Student: Which surface of the target does the binder cover?

Tutor: The target is a thioredoxin family protein from Bacteroidota. The binder, a helical miniprotein, lies across its N-terminal helix and a neighboring strand, reaching the loops nearby. All structures and binding effects here are computed, and however reasonable they look, none is measured.

Student: Here is the target sequence: MTTEMLQLTLDATASSKAILVYFFSDHCAPCQSLRPKVDALLKEEFPQMKLMLIDSEKHPEVTAHFQVFANPTLLVYFEGHEHYRLSKYVSIPQLETAVERPYSLLFDN

And the starting binder, our first reference: SDESPEERARLERIVERFRELLKQGNSESQQDFLDALTEFEVVNRSPRSPEEKAALRQELFPRMERILEEIERELRQ

Folding the sequences together gives this model.
Amino acid sequence: MTTEMLQLTLDATASSKAILVYFFSDHCAPCQSLRPKVDALLKEEFPQMKLMLIDSEKHPEVTAHFQVFANPTLLVYFEGHEHYRLSKYVSIPQLETAVERPYSLLFDN
Amino acid sequence: SDESPEERARLERIVERFRELLKQGNSESQQDFLDALTEFEVVNRSPRSPEEKAALRQELFPRMERILEEIERELRQ
């Protein structure tokens, strides 16, 4: 059964030029430490990239659809397509590297 | 689900408004909205009686609507 959260997530990934889908849980200490760094990176360097946060423990239907198996997991979407994903040992430099080129191609031209 | 047509229509309007606001940018209260929507869906799949679910939904609708107002204010910053 499709829930409102799953449908909202599908719509967001399909319609956004750039969106980051961030899967977390309350029991994930790395998720807590990473989140403010992701917020800062997007605000400072990628302000046109949307951010959507999914509680993976409360939304198993969303994690199943996107085949997410670990927290944190970040899905990097551009123009309706997943370009990259980062799981478990997520670093800001890796995320920045994954986003920078496709973002500049989409928004600088 | 036990949702009335009126409840379903109200939720659809709330979610559509959030979708529109999400297109405008990021805001701090977006997570509060997603948390409230999560609670709404947890209520719907719970083993509670239809009457209990309806009562909980009636508390959640104004909460989601208030959060949408906060998002609107934040985006005007």
């Amino acid at each position: 059964m499709t829930t409102e959260m799953l449908q909202l997530t599908l719509d967001a990934t399909a319609s956004s030029k750039a969106i980051l889908v961030y899967f977390f849980s309350d029991h994930c200490a790395p998720c807590q430490s990473l989140r403010p760094k992701v917020d800062a990176l997007l605000k400072e360097e990628f302000p046109q990239m949307k951010l959507m946060l999914i509680d993976s423990e409360k939304h198993p239907e969303v994690t199943a659809h996107f085949q997410v198996f670990a927290n944190p997991t970040l899905l990097v979407y551009f123009e309706g397509h997943e370009h990259y994903r980062l799981s478990k040992y997520v670093s800001i430099p890796q995320l920045e590297t994954a986003v920078e080129r496709p973002y500049s191609l989409l928004f600088d031209n | 689900s036990d949702e009335s047509p009126e409840e379903r229509a109200r939720l659809e309007r709330i979610v559509e408004r959030f979708r529109e606001l999400l297109k405008q940018g990021n805001s701090e209260s977006q997570q509060d909205f997603l948390d409230a929507l999560t609670e709404f869906e947890v209520v719907n799949r719970s083993p509670r009686s239809p009457e209990e679910k309806a009562a909980l939904r009636q508390e959640l609708f104004p909460r989601m609507e208030r959060i949408l107002e906060e998002i609107e204010r934040e985006l005007r910053q």

Is predicted binding tighter or looser after R19L?

Tutor: Looser. Arg19, in the binder's first helix, rests on target Leu8 and forms a salt bridge with target Asp11. Leucine cannot pair with that charge, which may matter, but the variant cannot be placed reliably on the target.

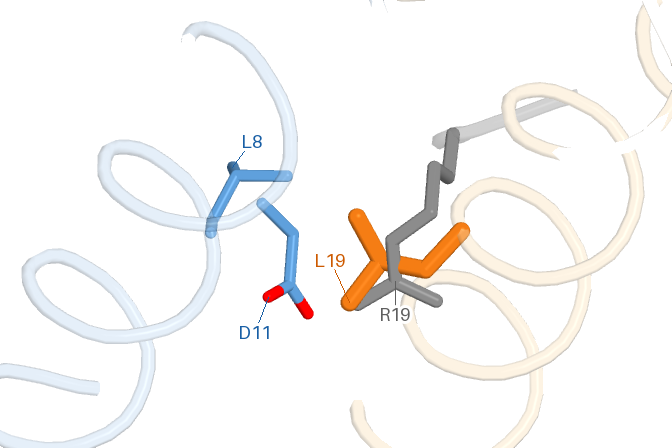
R19L beside target Leu8 and Asp11, with the old side chain gray, the new one orange and target residues blue. Here and below, any dashes link polar atoms that lie close in one sampled model; the text follows the consensus of the predictions, so the two can differ.

Student: What is the expected outcome of L37Y?

Tutor: Probably diminished binding. Leu37, in the binder's second helix, fits against target Glu4 and Met5. Tyrosine may be too bulky there, though the variant's position is too uncertain to tell.

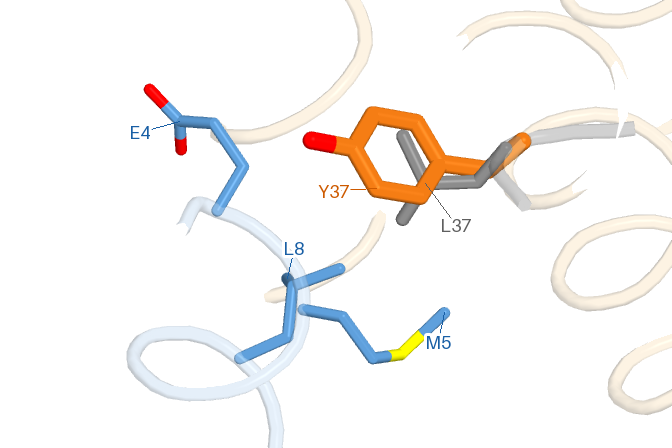
L37Y with target Glu4, Met5 and Leu8.

Student: Is binding predicted to be better after L22G, N26S and Q31L, or not?

Tutor: No, far worse. The binder's loop residue Asn26 hydrogen-bonds to the target backbone at Met49 and Leu51. Gln31, in the second helix, lies against target Phe24 and Leu53, while Leu22, in the first, only grazes the target. No dependable arrangement emerges for the variant, and the three effects cannot be separated.

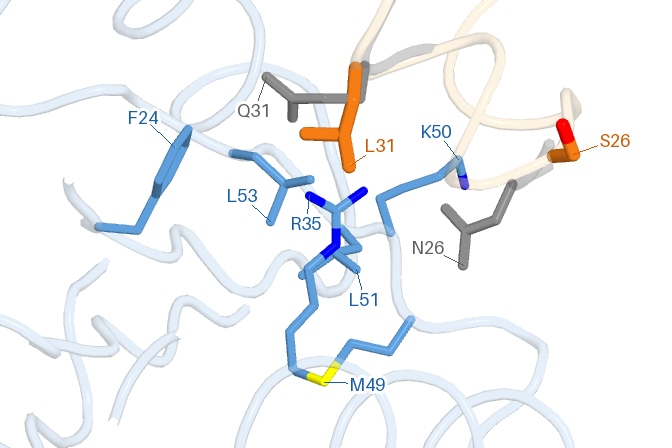
Q31L and N26S, overlaid on the earlier pose, near target Met49, Lys50, Leu51 and Leu53.

Student: Is the target expected to be bound less tightly after L34A?

Tutor: Yes, less tightly. The binder's second helix sets Leu34 against target Met5 and Met52. Alanine presumably leaves that greasy patch underfilled, although the modelled complex is unreliable.

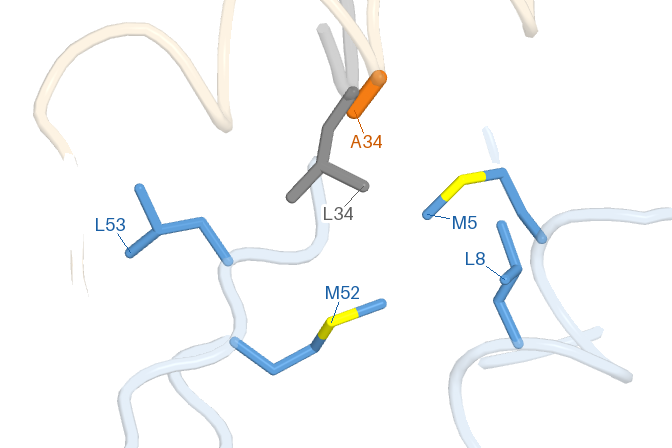
L34A with target Met5, Leu8, Met52 and Leu53.

Student: Tighter or looser after E20R, L22Y and R48L?

Tutor: Much tighter, by prediction. Where binder Leu22 made only glancing contact, Tyr22 settles against target Ala12, Ser15 and Ser16 and hydrogen-bonds to Ser16. A broad ring with a hydroxyl plausibly suits those small, partly polar residues. Binder positions 20, in the first helix, and 48, in a loop, make no lasting contact before or after, so tyrosine is the likeliest contributor, though it is not isolated. The gain comes even as binder Lys23 and Asn26 lose hydrogen bonds involving the backbone. This variant becomes the reference, with all three changes kept and some contacts rearranged.

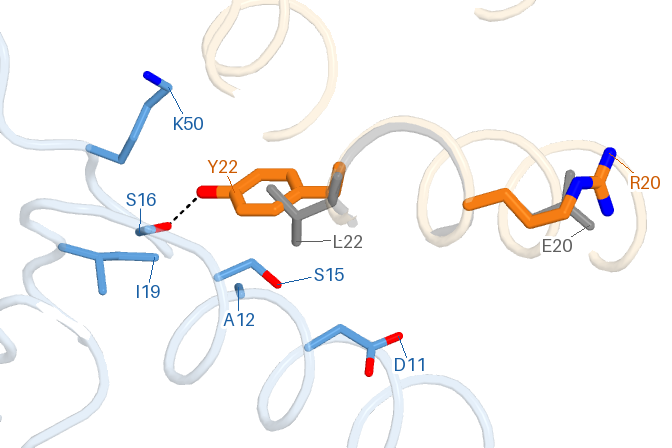
L22Y and E20R, with the old binder overlaid on the new pose, near target Ala12, Ser15 and Ser16.

Student: What outcome is expected from Q31M?

Tutor: Probably much diminished binding. In this reference, binder Gln31 hydrogen-bonds to the backbone of target Leu51. Methionine lies against target Phe24 and Leu53 but has no amide to make that bond. New bonds from binder Tyr22 and Asn26 to the target backbone apparently do not compensate.

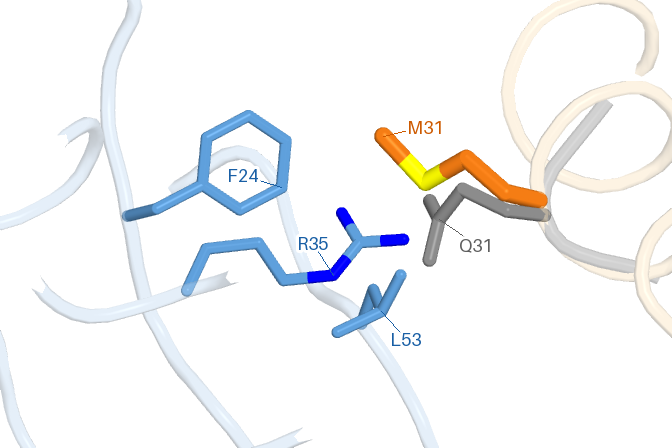
Q31M with target Phe24, Arg35 and Leu53.

Student: Is predicted binding better after L11A, K23L and R45N?

Tutor: It's far worse. In the binder's first helix, Leu11 loses its contact with target Met1, and Lys23 trades a salt bridge to target Asp11 for leucine's contact with target Ser15. In the second, Arg45 gives up salt bridges to target Asp26 and Asp55. The binder shifts and finds other contacts, including a bridge from its Arg8 to target Glu4. The lost charge pairs may be costly, but no single change can be blamed.

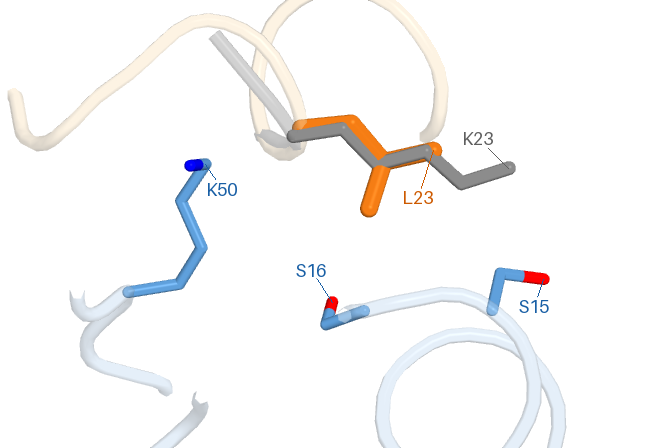
K23L with target Ser15, Ser16 and Lys50.

Student: Will the target be bound less tightly after S27G, L34F and L37W?

Tutor: Yes, far less tightly in the prediction, and the contacts don't explain it. In the binder's loop, Gly27 gains a backbone hydrogen bond to target Lys50, which serine only brushed. Binder Phe34 keeps target Met52 and adds Ile19, while binder Trp37 stays on target Met5. The rings might fit awkwardly, or glycine might loosen the loop.

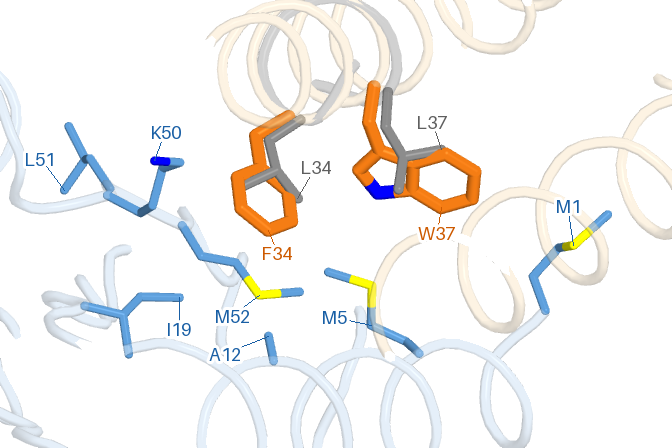
L34F and L37W with target Met5, Ile19 and Met52.

Student: Tighter or looser after L37A?

Tutor: Predicted to be much looser. Binder Leu37 covers target Met5, whereas alanine merely skims target Met1. Taken with the tyrosine result, this suggests a site for a medium-sized hydrophobic side chain.

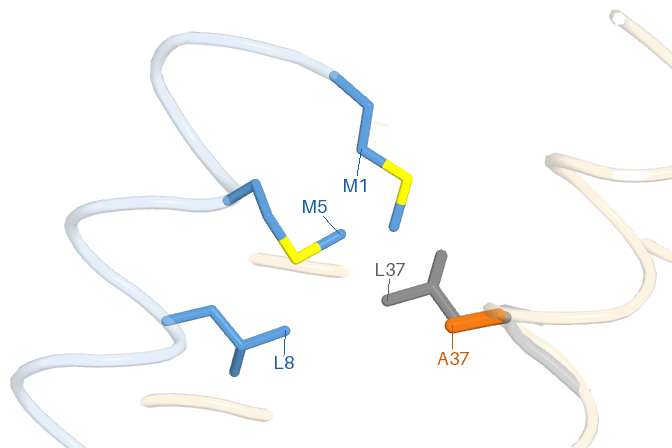
L37A with target Met1, Met5 and Leu8.

Student: What is the expected outcome of E12Y, Y22A and Q30Y?

Tutor: Probably greatly diminished binding, with no trustworthy placement. In the reference, the binder's first helix holds Glu12 near the like-charged target Glu4, and its second lets Gln30 brush target Lys50. Alanine at binder position 22 removes the ring and hydroxyl that meet target Ala12, Ser15 and Ser16. That is a plausible cause, but the other changes could contribute.

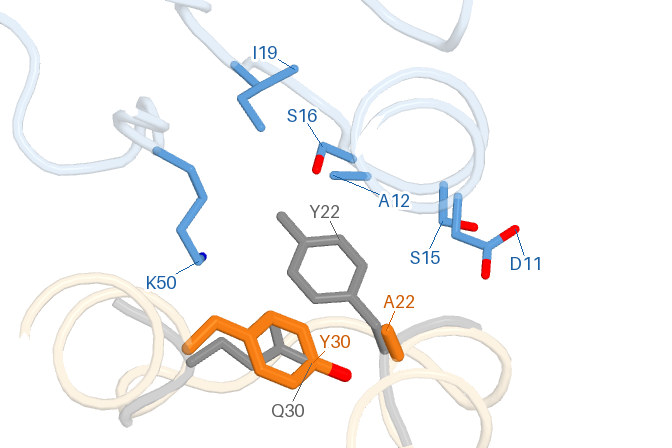
Y22A and Q30Y, overlaid on the earlier pose, near target Ala12, Ser15, Ser16 and Lys50.

Student: Is binding better after K23I, L34A and L37I, or not?

Tutor: It is predicted to be far worse. The binder gives up the charge that pairs Lys23 with target Asp11, shortens the side chain on target Met52 and reshapes the one on target Met5. Where it then sits is unclear. L34A is already unfavorable alone in the starting binder, so this says little about either isoleucine.

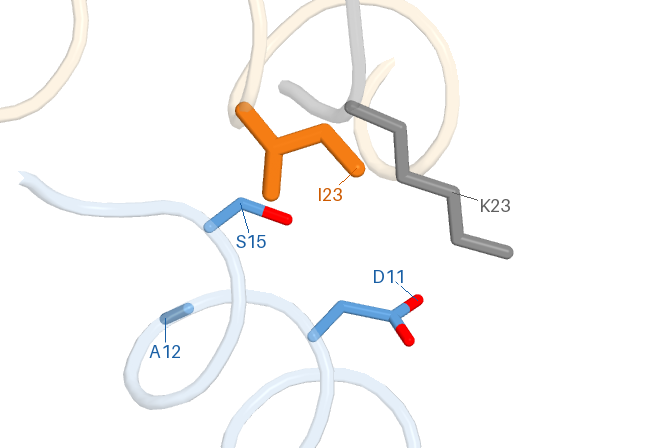
K23I, overlaid on the earlier pose, near target Asp11, Ala12 and Ser15.

Student: Will the target be bound less tightly after R19I?

Tutor: Yes, less tightly, as modelled. Isoleucine keeps the contacts of binder Arg19 with target Gln7 and Leu8 and even touches target Asp11, but the salt bridge is gone. As leucine also fares worse here, the positive charge seems to matter.

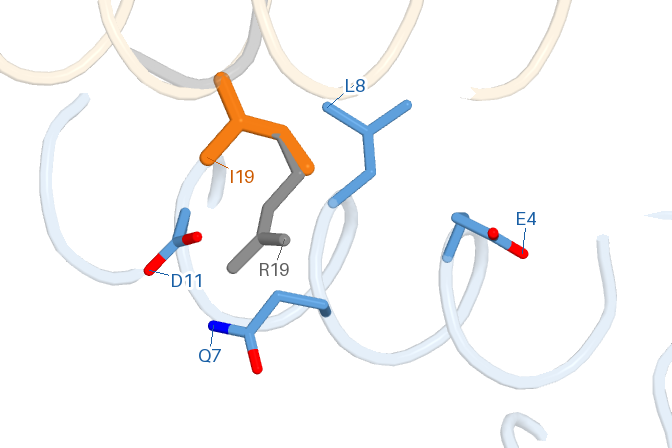
R19I with target Glu4, Gln7, Leu8 and Asp11.

Student: Tighter or looser after Q31W?

Tutor: Much looser, the prediction says. The binder's tryptophan spreads over target Leu51, Met52 and Leu53, and contacts appear elsewhere, yet glutamine's hydrogen bond to the Leu51 backbone disappears. Covering more of this strand seems a poor substitute for bonding to it.

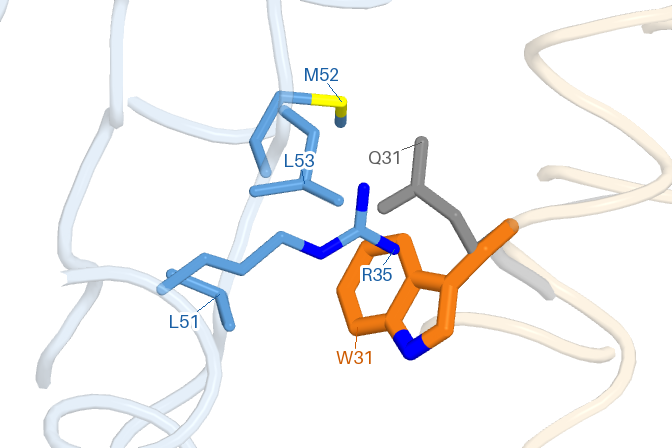
Q31W with target Arg35, Leu51, Met52 and Leu53.

Student: What should we expect from E12K, F18L and Y22M?

Tutor: Probably much weaker binding. All three lie in the binder's first helix. Lys12 removes a like-charge pairing with target Glu4, and Leu18 still meets target Leu8, as phenylalanine does. Met22 keeps target Ala12 but loses both serines and the hydrogen bond. That again points to tyrosine's value, though the smaller side chain at 18 could also cost something.

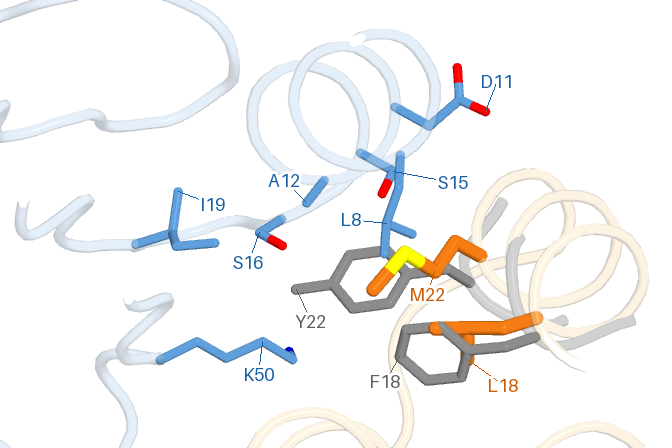
Y22M and F18L with target Leu8, Ala12, Ser15 and Ser16.

Student: Is predicted binding better after Q31L alone?

Tutor: No, it's far worse. The binder's leucine rests on target Leu53 and cannot bond to the Leu51 backbone, though binder Asn26 and Glu41 gain contacts. Methionine, tryptophan and leucine all lose the same bond, which suggests that the target's strand needs a polar partner despite its greasy side chains.

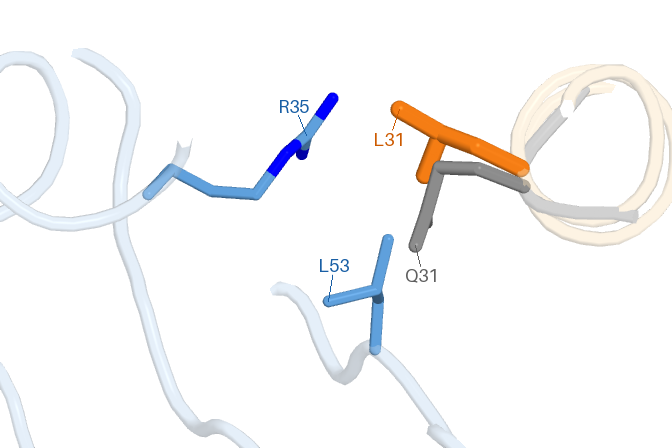
Q31L with target Arg35 and Leu53.

Student: Is the target expected to be bound less tightly after T38W?

Tutor: Yes, much less tightly. Thr38, in the binder's second helix, hardly reaches target Leu53. Tryptophan meets target Lys58 and His59 and hydrogen-bonds to the Lys58 backbone. However, the binder shifts, its Tyr22 finds new hydrogen bonds, and its Leu34 leaves target Met52. The bulky ring may gain its contacts at the expense of the central fit.

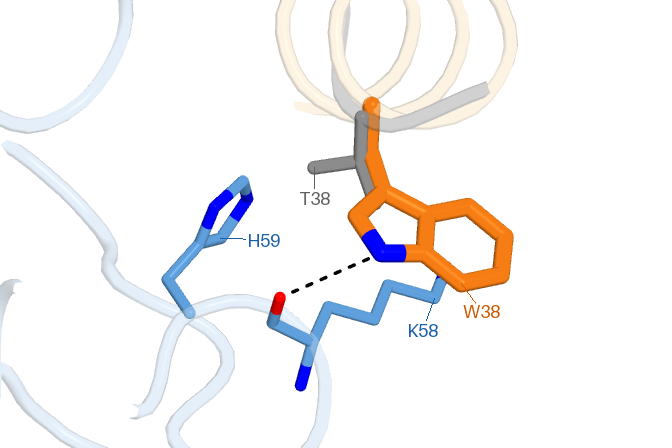
T38W with target Lys58 and His59.

Student: Tighter or looser after Q30F?

Tutor: Tighter in the prediction, so this variant becomes the reference. Binder Gln30 just brushes target Lys50, and phenylalanine has no persistent target contact, so the contacts don't explain the gain. An effect on the binder's own packing is possible, but that is a guess.

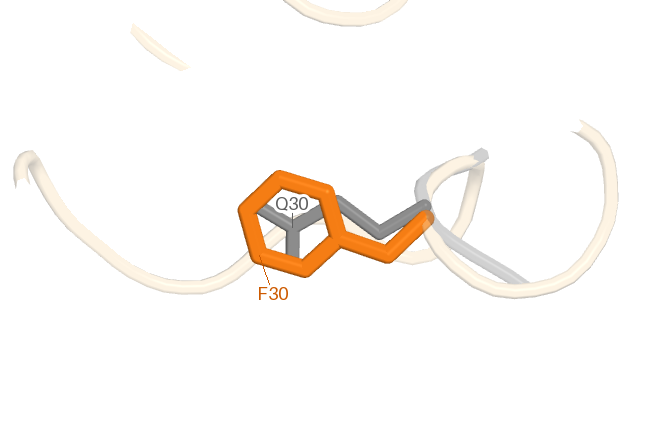
Q30F, with no target residue close enough to draw.

Student: What is the expected outcome of A36V?

Tutor: Probably unchanged binding. Position 36, in the binder's second helix, has no steady hold on the target as either alanine or valine, which fits the neutral result. The reference keeps alanine.

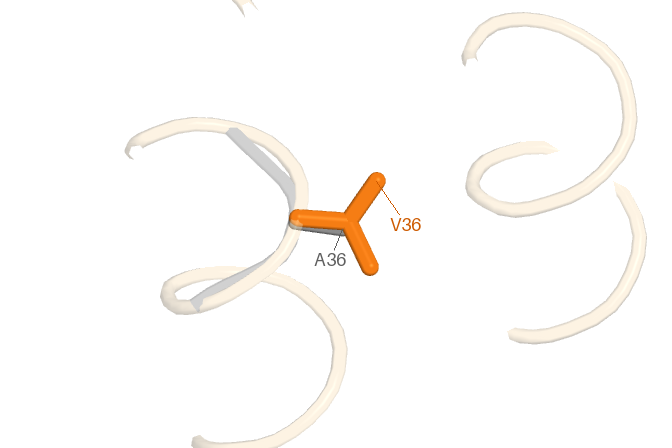
A36V, with no target residue near enough to show.

Student: Which design is best overall?

Tutor: The one carrying E20R, L22Y, Q30F and R48L, predicted to bind far better than the start, with a confidently modelled interface. Its sequence is: SDESPEERARLERIVERFRRLYKQGNSESFQDFLDALTEFEVVNRSPLSPEEKAALRQELFPRMERILEEIERELRQ

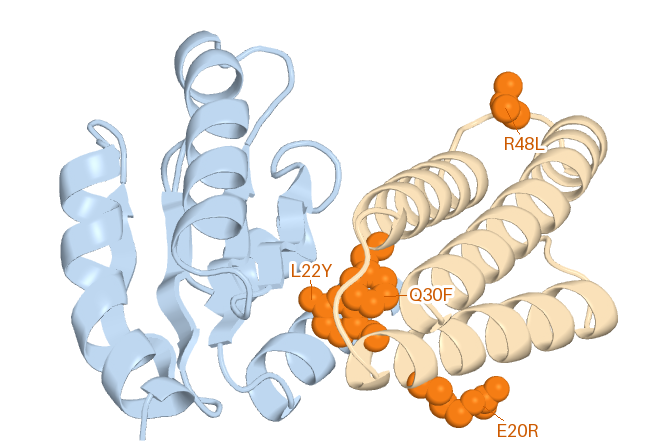
The final complex, with the target pale blue, the binder pale orange and side chains that differ from the start as orange spheres.

Student: So what does this target want from a binder?

Tutor: The predictions favor a hydrophobic center with well-placed polar partners around it. Binder Leu34 and Leu37 cover target Met5, with Leu34 also on Met52, and binder Val15 and Phe18 meet target Leu8. Position 19 favors arginine, paired with target Asp11. Position 31 favors glutamine, which bonds to the target strand's backbone, at Leu53 in the final model.

Tyrosine looks best at binder position 22, though it never changes alone. In the final model it lies against target Ala12, Lys50 and Met52, so its earlier bond to Ser16 may not be essential. Phenylalanine is favored at 30 for unclear reasons. Further along, binder Thr38 hydrogen-bonds to target His59, while binder Glu41 and Arg45 bond to the target backbone, at Glu4 and Met5 and at Lys58 respectively.

The predictions argue against alanine at binder positions 34 and 37, large rings at 37 and 38, and hydrophobic replacements at 19 and 31, even when these touch more of the target.